# Reshaping a Nanobody Against an HxlR Family Regulator, One Candidate at a Time

The target is an HxlR family transcriptional regulator from Bacteroidota.

Target sequence: MNKGEDFIEIQAVLDAFEIIGGKWKFPILYSLCKGKKRFKELEADLQGVSSRALSNALKDLEINGLVSRAAFPTVPVKVEYSLTEYGYELEPVIESIRTWGKQHRKRIFRQP

Starting nanobody, numbered sequentially along the chain: QVQLQESGGGLVQAGGSLRLSCAASGRTSSLFAMGWFRQAPGKEREFVTAILVSSGLTNYADSVKGRFTISRDNAKNTAYLQMNSLKPEDTAVYYCAGVDKNLFDGDVEYIYWGQGTQVTVSS

The two are predicted to dock like this:
């Protein structure tokens, strides 16, 4: 019986969701796959996100090494967000979620 | 939260050099950038140079490129402005300024300011 192995596999999934779960983290990662963005550009891409929610999600992604924050010492100091190399490793996962989500929407909205 | 104290200003002949210091105290771990602005009599305060605390990336106003150098001693939380080849038009009050990294929303303004130090360059 591989009960311990099944628990370890479920724990791995739970650990992943602790890092990338929530409403906004995958949409942020998807937007940044297209290139580096300023905060206001991310707000525009993610219609409906509050500045506080976006800031908190970006902070979490940066702490976990998925997003980097670059600054330039201009007036004011300019800040840009981009995916790290580790963040780009999630691209296949992001694409899979997007593909499944599109198929799920077709199923829901084709109901009589 | 962060206090900035300038030193090193004074009177110098044209072509001479001065080194300004800006010591940061208080919650200095929150500093994101340090820089220098200057204000001549009857003119608006203008940007001179800045340095990012973490990366050391610098930026200079065109009027001072090649003559001024900003540096930072991380252990002392002190920024330095080496001013070489000084000209009478460099005469101004020089202000140290700082940016707090606890602001995560987009571009970040300079919110910490010193009292200023006078630099006078005579002909």
């Amino acid at each position: 019986m591989n009960k311990g192995e099944d628990f370890i596999e479920i724990q791995a999934v739970l650990d992943a969701f602790e890092i990338i779960g929530g409403k906004w983290k995958f949409p942020i990662l998807y937007s940044l796959c297209k290139g580096k963005k300023r905060f206001k550009e991310l707000e525009a891409d993610l219609q409906g996100v509050s500045s506080r929610a976006l800031s908190n999600a970006l902070k979490d992604l940066e702490i976990n090494g998925l997003v980097s924050r670059a600054a330039f010492p201009t007036v004011p100091v300019k800040v840009e967000y981009s995916l790290t190399e580790y963040g780009y490793e999630l691209e296949p996962v992001i694409e899979s979620i997007r593909t499944w989500g599109k198929q799920h929407r077709k199923r829901i909205f084709r109901q009589p | 939260q962060v206090q900035l104290q300038e030193s090193g200003g004074g009177l110098v002949q044209a072509g001479g050099s001065l080194r300004l210091s800006c010591a940061a105290s208080g919650r200095t771990s929150s500093l994101f950038a340090m820089g220098w602005f200057r204000q001549a009599p009857g003119k608006e305060r203008e940007f001179v140079t800045a340095i990012l605390v973490s990366s050391g990336l610098t930026n200079y106003a065109d009027s001072v490129k090649g003559r001024f150098t900003i540096s930072r001693d991380n252990a002392k939380n002190t920024a330095y402005l080496q001013m070489n080849s000084l000209k009478p038009e460099d005469t101004a009050v020089y202000y140290c300024a700082g940016v707090d990294k606890n602001l995560f929303d987009g571009d970040v303004e300079y919110i910490y300011w010193g009292q200023g130090t006078q630099v006078t360059v005579s002909s």

Every structure and binding effect described here was computed; nothing was measured.

## Aspartate in place of Glu109

The first candidate carried one substitution in CDR3, aspartate in place of Glu109. In the starting design, Glu109 packed against the target's Pro76. Predicted affinity decreased, so the starting design remained the running best. The new residue's position was not predicted confidently, so its contacts cannot be read. Aspartate keeps the negative charge but is shorter, and lost reach towards Pro76 is a possible reason.

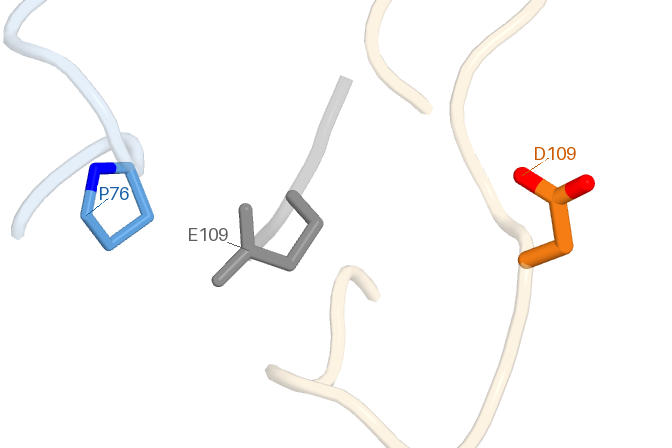
Aspartate in place of Glu109, laid onto the earlier design's pose near target Pro76, with the old side chain gray, the new one orange and the target blue. Only one of the repeated predictions is pictured each time, with dashes for its possible hydrogen bonds; some don't hold up in repeat predictions, and the text doesn't count them.

## Valine in place of Leu103, serine in place of Tyr110

Both substitutions fell in CDR3. The backbone of Leu103 hydrogen-bonded to target Arg69. Tyr110 packed on target Val75 and Val77, while its side chain hydrogen-bonded to the backbone of Thr74. This candidate's predicted affinity was lower, and neither change was kept. The model gave no reliable placement for either new residue. Serine is small and has no aromatic ring to cover the two valines, which may have contributed, but the pair cannot be separated.

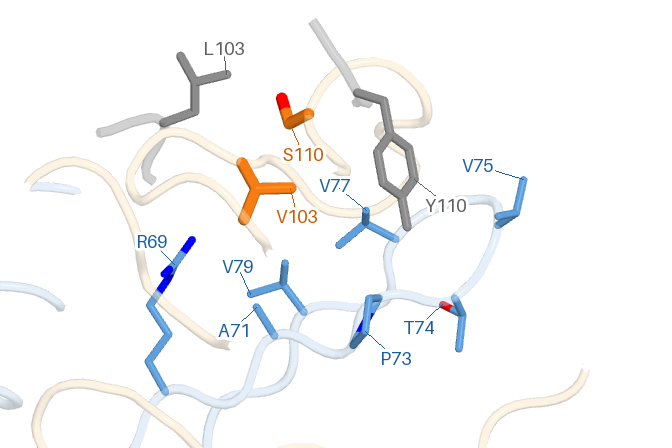
Serine in place of Tyr110 and valine in place of Leu103, near target Arg69, Thr74, Val75 and Val77.

## Leucine in place of Phe32, aspartate in place of Gly106

Phe32, in CDR1, packed on target Ala71 and Val77. Gly106, in CDR3, made only slight contact with target Phe39 and Val79. With both residues replaced, predicted affinity increased greatly, and this candidate became the running best.

Leu32 made only light contact with Arg69 and Val77. Asp106 did much more: its side chain hydrogen-bonded to the backbone of Phe39 and Lys40, its backbone bonded to Arg38 and to the backbone of Val79, and it packed on Arg38, Phe39 and Lys40. Nearby, Phe104 gained packing on Phe39. A negative side chain probably suits a site beside two positive residues, although the candidate did not test Asp106 alone.

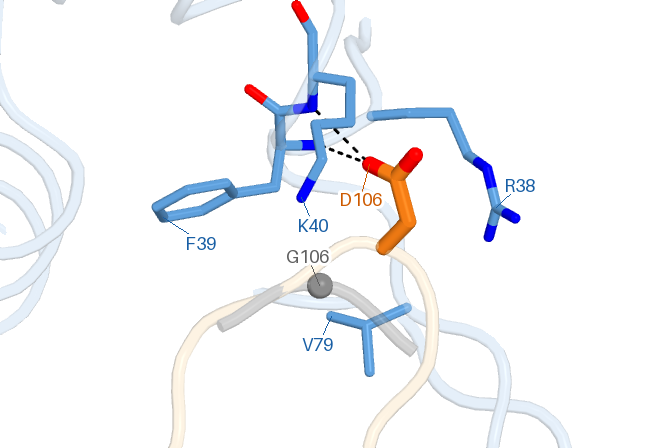
Aspartate in place of Gly106, near target Arg38, Phe39, Lys40 and Val79.

## Asparagine in place of Leu32, tyrosine in place of Phe104

Leu32 had only its light contacts to lose. Phe104, in CDR3, was buried among target Phe39, Ser55, Leu58, Lys59, Arg69 and Tyr81. Predicted affinity fell sharply, and the running best stood. Neither replacement was placed with confidence. Both add polarity, which may fit poorly against the nonpolar parts of this surface, but the blame cannot be divided between them.

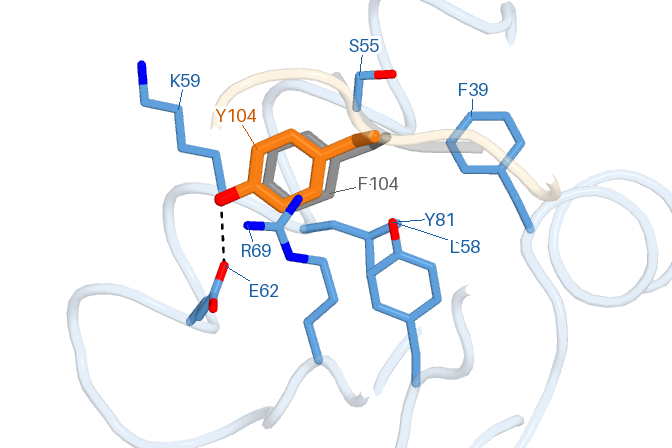
Tyrosine in place of Phe104, near target Phe39, Leu58, Lys59, Arg69 and Tyr81.

## Glycine in place of Asp106, tyrosine in place of Val108

This candidate removed the aspartate with its hydrogen bonds to the 38–40 stretch and Val79. It also enlarged Val108, a CDR3 residue whose backbone bonded to the backbone of target Val77. The result was a lower predicted affinity, and Asp106 and Val108 stayed.

Gly106 kept only a faint contact with Lys40. Tyr108 retained the backbone bond, gained a hydrogen bond to Arg69, and packed on Arg69, Val77 and Val79. Meanwhile Phe104 lost its packing on Ser55, Leu58 and Lys59. The new tyrosine contacts evidently did not make up for the combined losses.

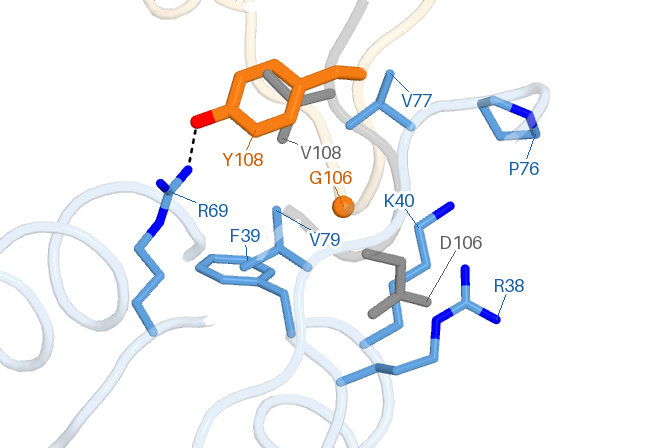
Glycine in place of Asp106 and tyrosine in place of Val108, near target Arg38, Phe39, Lys40, Arg69, Val77 and Val79.

## Threonine in place of Phe104, tryptophan in place of Val108

Here the broad packing of Phe104 was exchanged for a small, polar side chain, while Val108, held to Val77 through its backbone, received a very large one. A steep drop in predicted affinity followed, and the running best was unchanged. No trustworthy contacts could be assigned to either new residue. Threonine is too small to replace phenylalanine's packing, a likely part of the loss, though tryptophan's share is unknown.

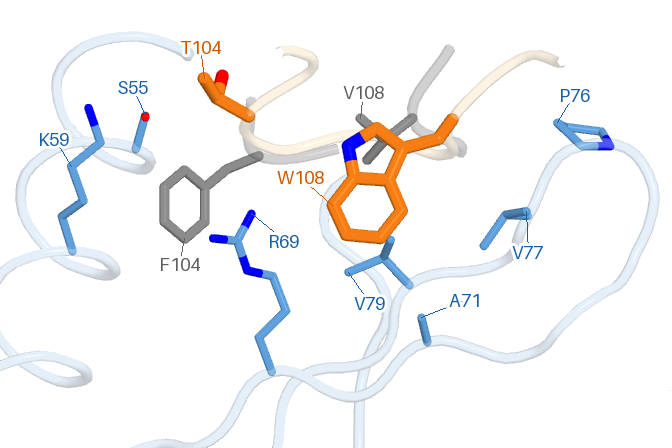
Threonine in place of Phe104 and tryptophan in place of Val108, near target Ser55, Lys59, Arg69, Val77 and Val79.

## Tryptophan in place of Asn102

Asn102, in CDR3, made slight contact with target Lys59. Replacing it alone lowered predicted affinity, so asparagine was retained. Yet Trp102 packed on both Lys59 and Ile63, more contact than before. The contacts therefore do not explain the decline.

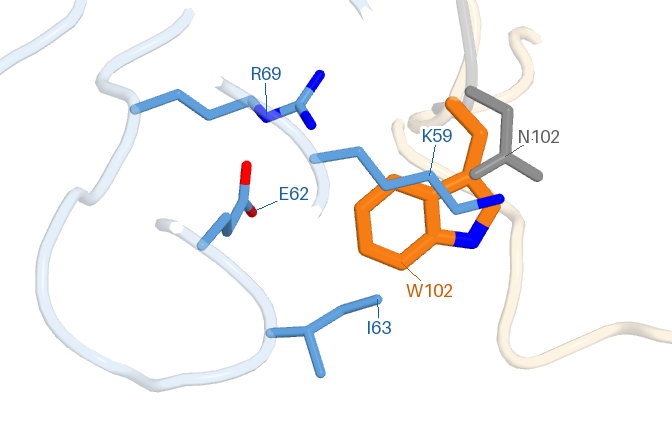
Tryptophan in place of Asn102, near target Lys59 and Ile63.

## Glutamine in place of Leu52, phenylalanine in place of Tyr110

Leu52, in CDR2, packed on target Ala71 and Pro73. Tyr110 still packed on Val75 and Val77 and bonded to the backbone of Thr74. Together the substitutions gave a candidate of lower predicted affinity, and it was set aside.

Gln52 kept Ala71 but lost Pro73; Phe110 kept only Val77. Val108 gained packing on Val77, whereas Val99 lost it, and the backbone bond from Asp105 to Tyr81 disappeared. Glutamine's polarity may suit this nonpolar patch poorly, but this candidate alone cannot show which substitution mattered.

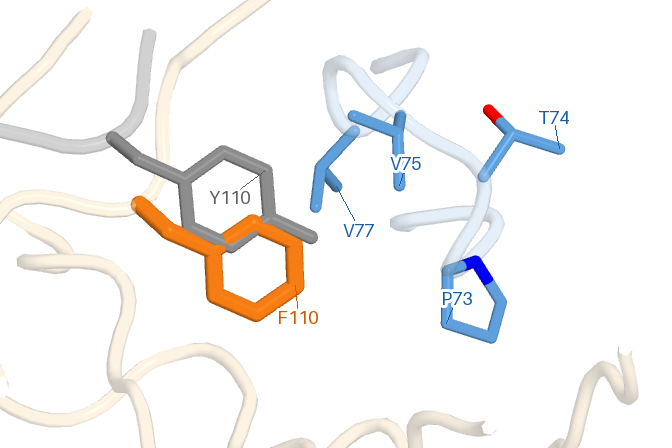
Phenylalanine in place of Tyr110, near target Pro73, Thr74, Val75 and Val77.

## Arginine in place of Thr58, isoleucine in place of Glu109

Thr58, in CDR2, lightly touched target Pro73, and Glu109 packed on Pro76. Predicted affinity was far lower with both replaced, leaving the running best in place. The model was unsure where either new side chain sat. One substitution added a positive charge and the other removed a negative one, a shift that may be unfavorable near a target surface containing Arg38 and Lys40.

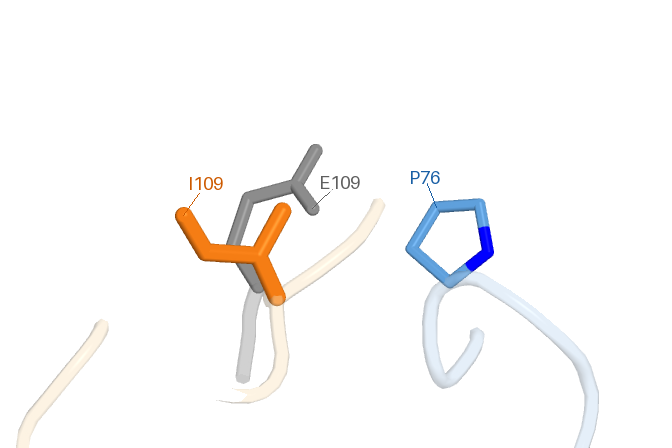
Isoleucine in place of Glu109, near target Pro76.

## Lysine in place of Phe104

This candidate changed Phe104 alone, putting a flexible, charged chain where the aromatic ring had packed on six target residues. Predicted affinity decreased severely, and phenylalanine stayed. Although the lysine's contacts could not be resolved, the loss belongs to this position. Lysine's positive charge probably suits neither the nonpolar neighbors nor nearby Lys59 and Arg69.

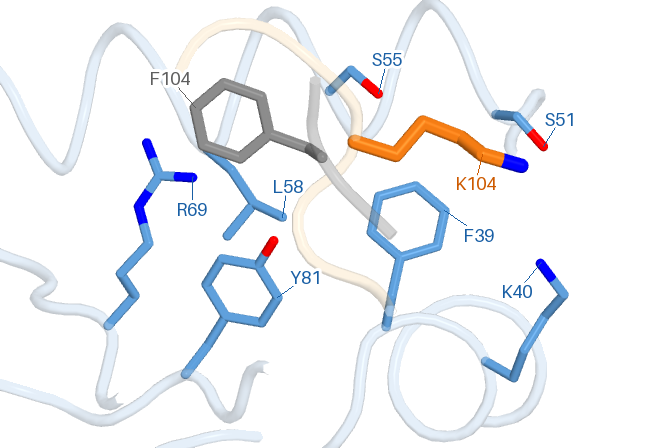
Lysine in place of Phe104, laid onto the earlier design's pose near target Phe39, Leu58, Arg69 and Tyr81.

## Arginine in place of Asp105, tryptophan in place of Tyr110

The backbone of Asp105, in CDR3, bonded to target Tyr81, and Tyr110 held its place against Val75, Val77 and the backbone of Thr74. For the double replacement, the predicted affinity was much lower, and nothing was carried forward. Neither new residue had a dependable pose. Arginine reverses the charge at 105 and tryptophan is bulkier than tyrosine; either could have contributed.

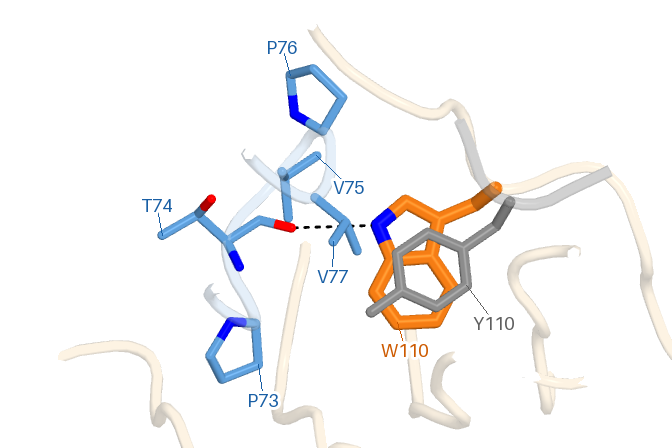
Tryptophan in place of Tyr110, near target Thr74, Val75, Pro76 and Val77.

## Phenylalanine in place of Tyr110

Now the tyrosine's hydroxyl was removed by itself. Predicted affinity was essentially unchanged, and the running best kept its tyrosine. Phe110 still packed on Val77 but lost Val75 and the bond to the backbone of Thr74. Val99 also lost its packing on Val77, while Leu52 gained Phe72. Retaining the aromatic ring may be enough here. By comparison with the earlier pair, glutamine at 52 now looks the likelier source of that decline.

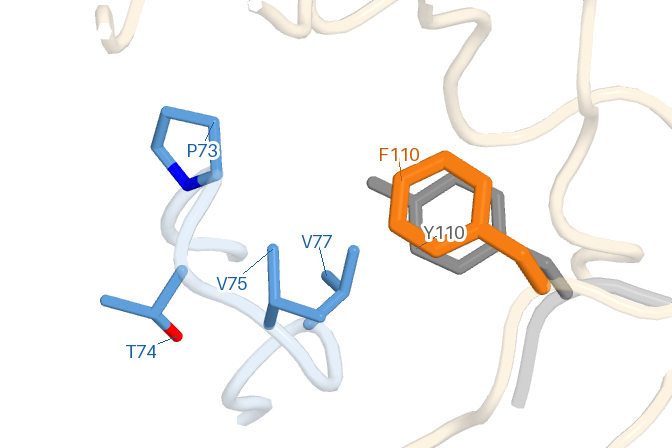
Phenylalanine in place of Tyr110 as a single substitution, near target Pro73, Thr74, Val75 and Val77.

## Isoleucine in place of Leu52

Leu52 packed on Ala71 and Pro73. With isoleucine there instead, predicted affinity was higher, and this candidate became the running best. Ile52 kept both contacts and added Phe72, although the backbone bond from Asp105 to Tyr81 was lost. The two side chains are equally nonpolar and alike in size, so isoleucine's different shape probably fits this patch better.

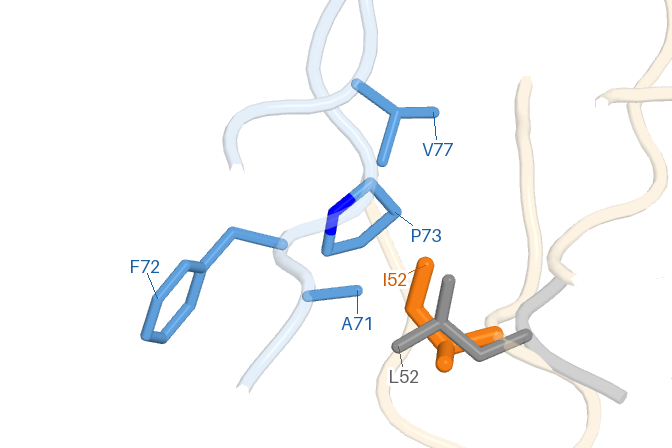
Isoleucine in place of Leu52, near target Ala71, Phe72 and Pro73.

## Isoleucine in place of Leu103, leucine in place of Val108

In the running best, Leu103 only grazed Arg69, and Val108 relied on its backbone bond to Val77. Predicted affinity increased again, and both substitutions were carried forward. The backbone of Ile103 now bonded to Arg69. Leu108 kept the bond to Val77 and packed on Val79, while the bond from Asp105 to Tyr81 returned. Leucine's slightly larger nonpolar side chain plausibly helped, but the two effects remain joined.

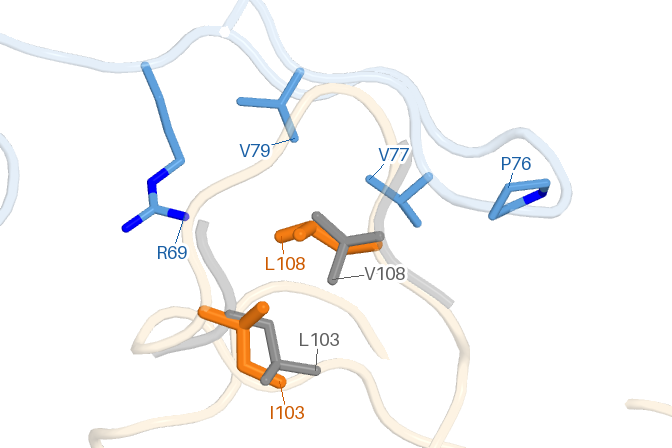
Leucine in place of Val108 and isoleucine in place of Leu103, near target Arg69, Val77 and Val79.

## Leucine in place of Ile52, glycine in place of Asp106

This candidate undid two earlier gains: Ile52's packing on Ala71, Phe72 and Pro73, and Asp106's bonds around Arg38, Phe39, Lys40 and Val79. Its predicted affinity was lower, and the running best held. Leu52 no longer packed on Phe72, and Gly106 only brushed Phe39 and Val79. Asp105 and Asp107 found new packing on Phe39 and Lys78, respectively, but probably not enough to replace what the aspartate side chain had supplied.

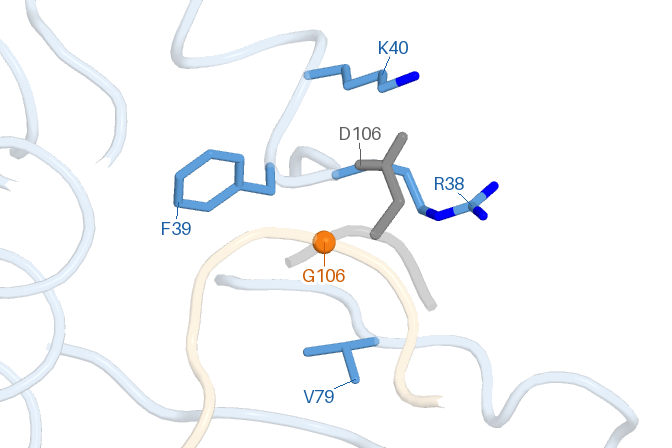
Glycine in place of Asp106, near target Arg38, Phe39, Lys40 and Val79.

## Glutamate in place of Asn102, arginine in place of Tyr110

Asn102 lightly touched Lys59; Tyr110 packed on Val75 and Val77. Predicted affinity dropped drastically, and neither substitution was kept. Glu102 did form a salt bridge with Lys59, but Arg110 had no lasting target contact. Phe37 lost Val75, and Phe104 lost Leu58 and Tyr81. A charged side chain probably suits the valines poorly, and the salt bridge did not compensate.

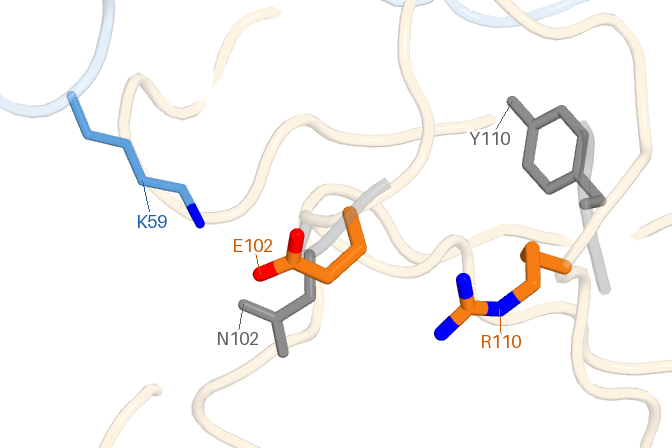
Glutamate in place of Asn102 and arginine in place of Tyr110, with the old binder laid onto the new pose near target Lys59.

## The best design overall

The overall best was the candidate with Ile103 and Leu108, which also carried Leu32, Ile52 and Asp106. Its predicted affinity was much higher than that of the starting design.

Final sequence: QVQLQESGGGLVQAGGSLRLSCAASGRTSSLLAMGWFRQAPGKEREFVTAIIVSSGLTNYADSVKGRFTISRDNAKNTAYLQMNSLKPEDTAVYYCAGVDKNIFDDDLEYIYWGQGTQVTVSS

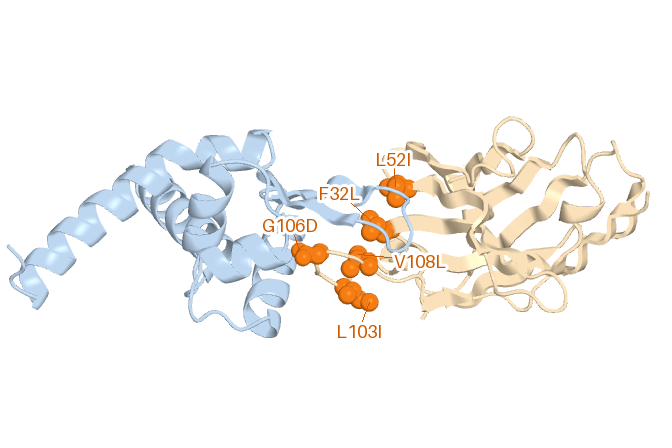
The whole final complex, with the target pale blue, the binder pale orange and the side chains that differ from the start as orange spheres.

## What this target wants from a binder

The predictions favor a phenylalanine at 104, packed among Phe39, Leu58, Lys59, Arg69 and Tyr81. Lysine alone was costly there, and the candidates with tyrosine or threonine also fared badly, though each had a second change.

At 106 they favor aspartate, beside Arg38 and Lys40. It arrived with a large gain, and both candidates that returned to glycine declined, but always alongside another substitution.

Position 52 favors a nonpolar side chain against Ala71, Phe72 and Pro73, with isoleucine ahead of leucine and glutamine probably unfavorable. At 110, an aromatic ring beside Val75 and Val77 appears to matter more than the hydroxyl; serine and arginine are best avoided, and tryptophan is doubtful, though all three were tested in pairs.

Leucine at 108 and isoleucine at 103 are favored as a pair. Glutamate at 109 is worth keeping, since even aspartate lowered predicted affinity. Asn102 is also best left alone: tryptophan added contacts there without adding predicted affinity, a reminder that more contact does not always mean a better design.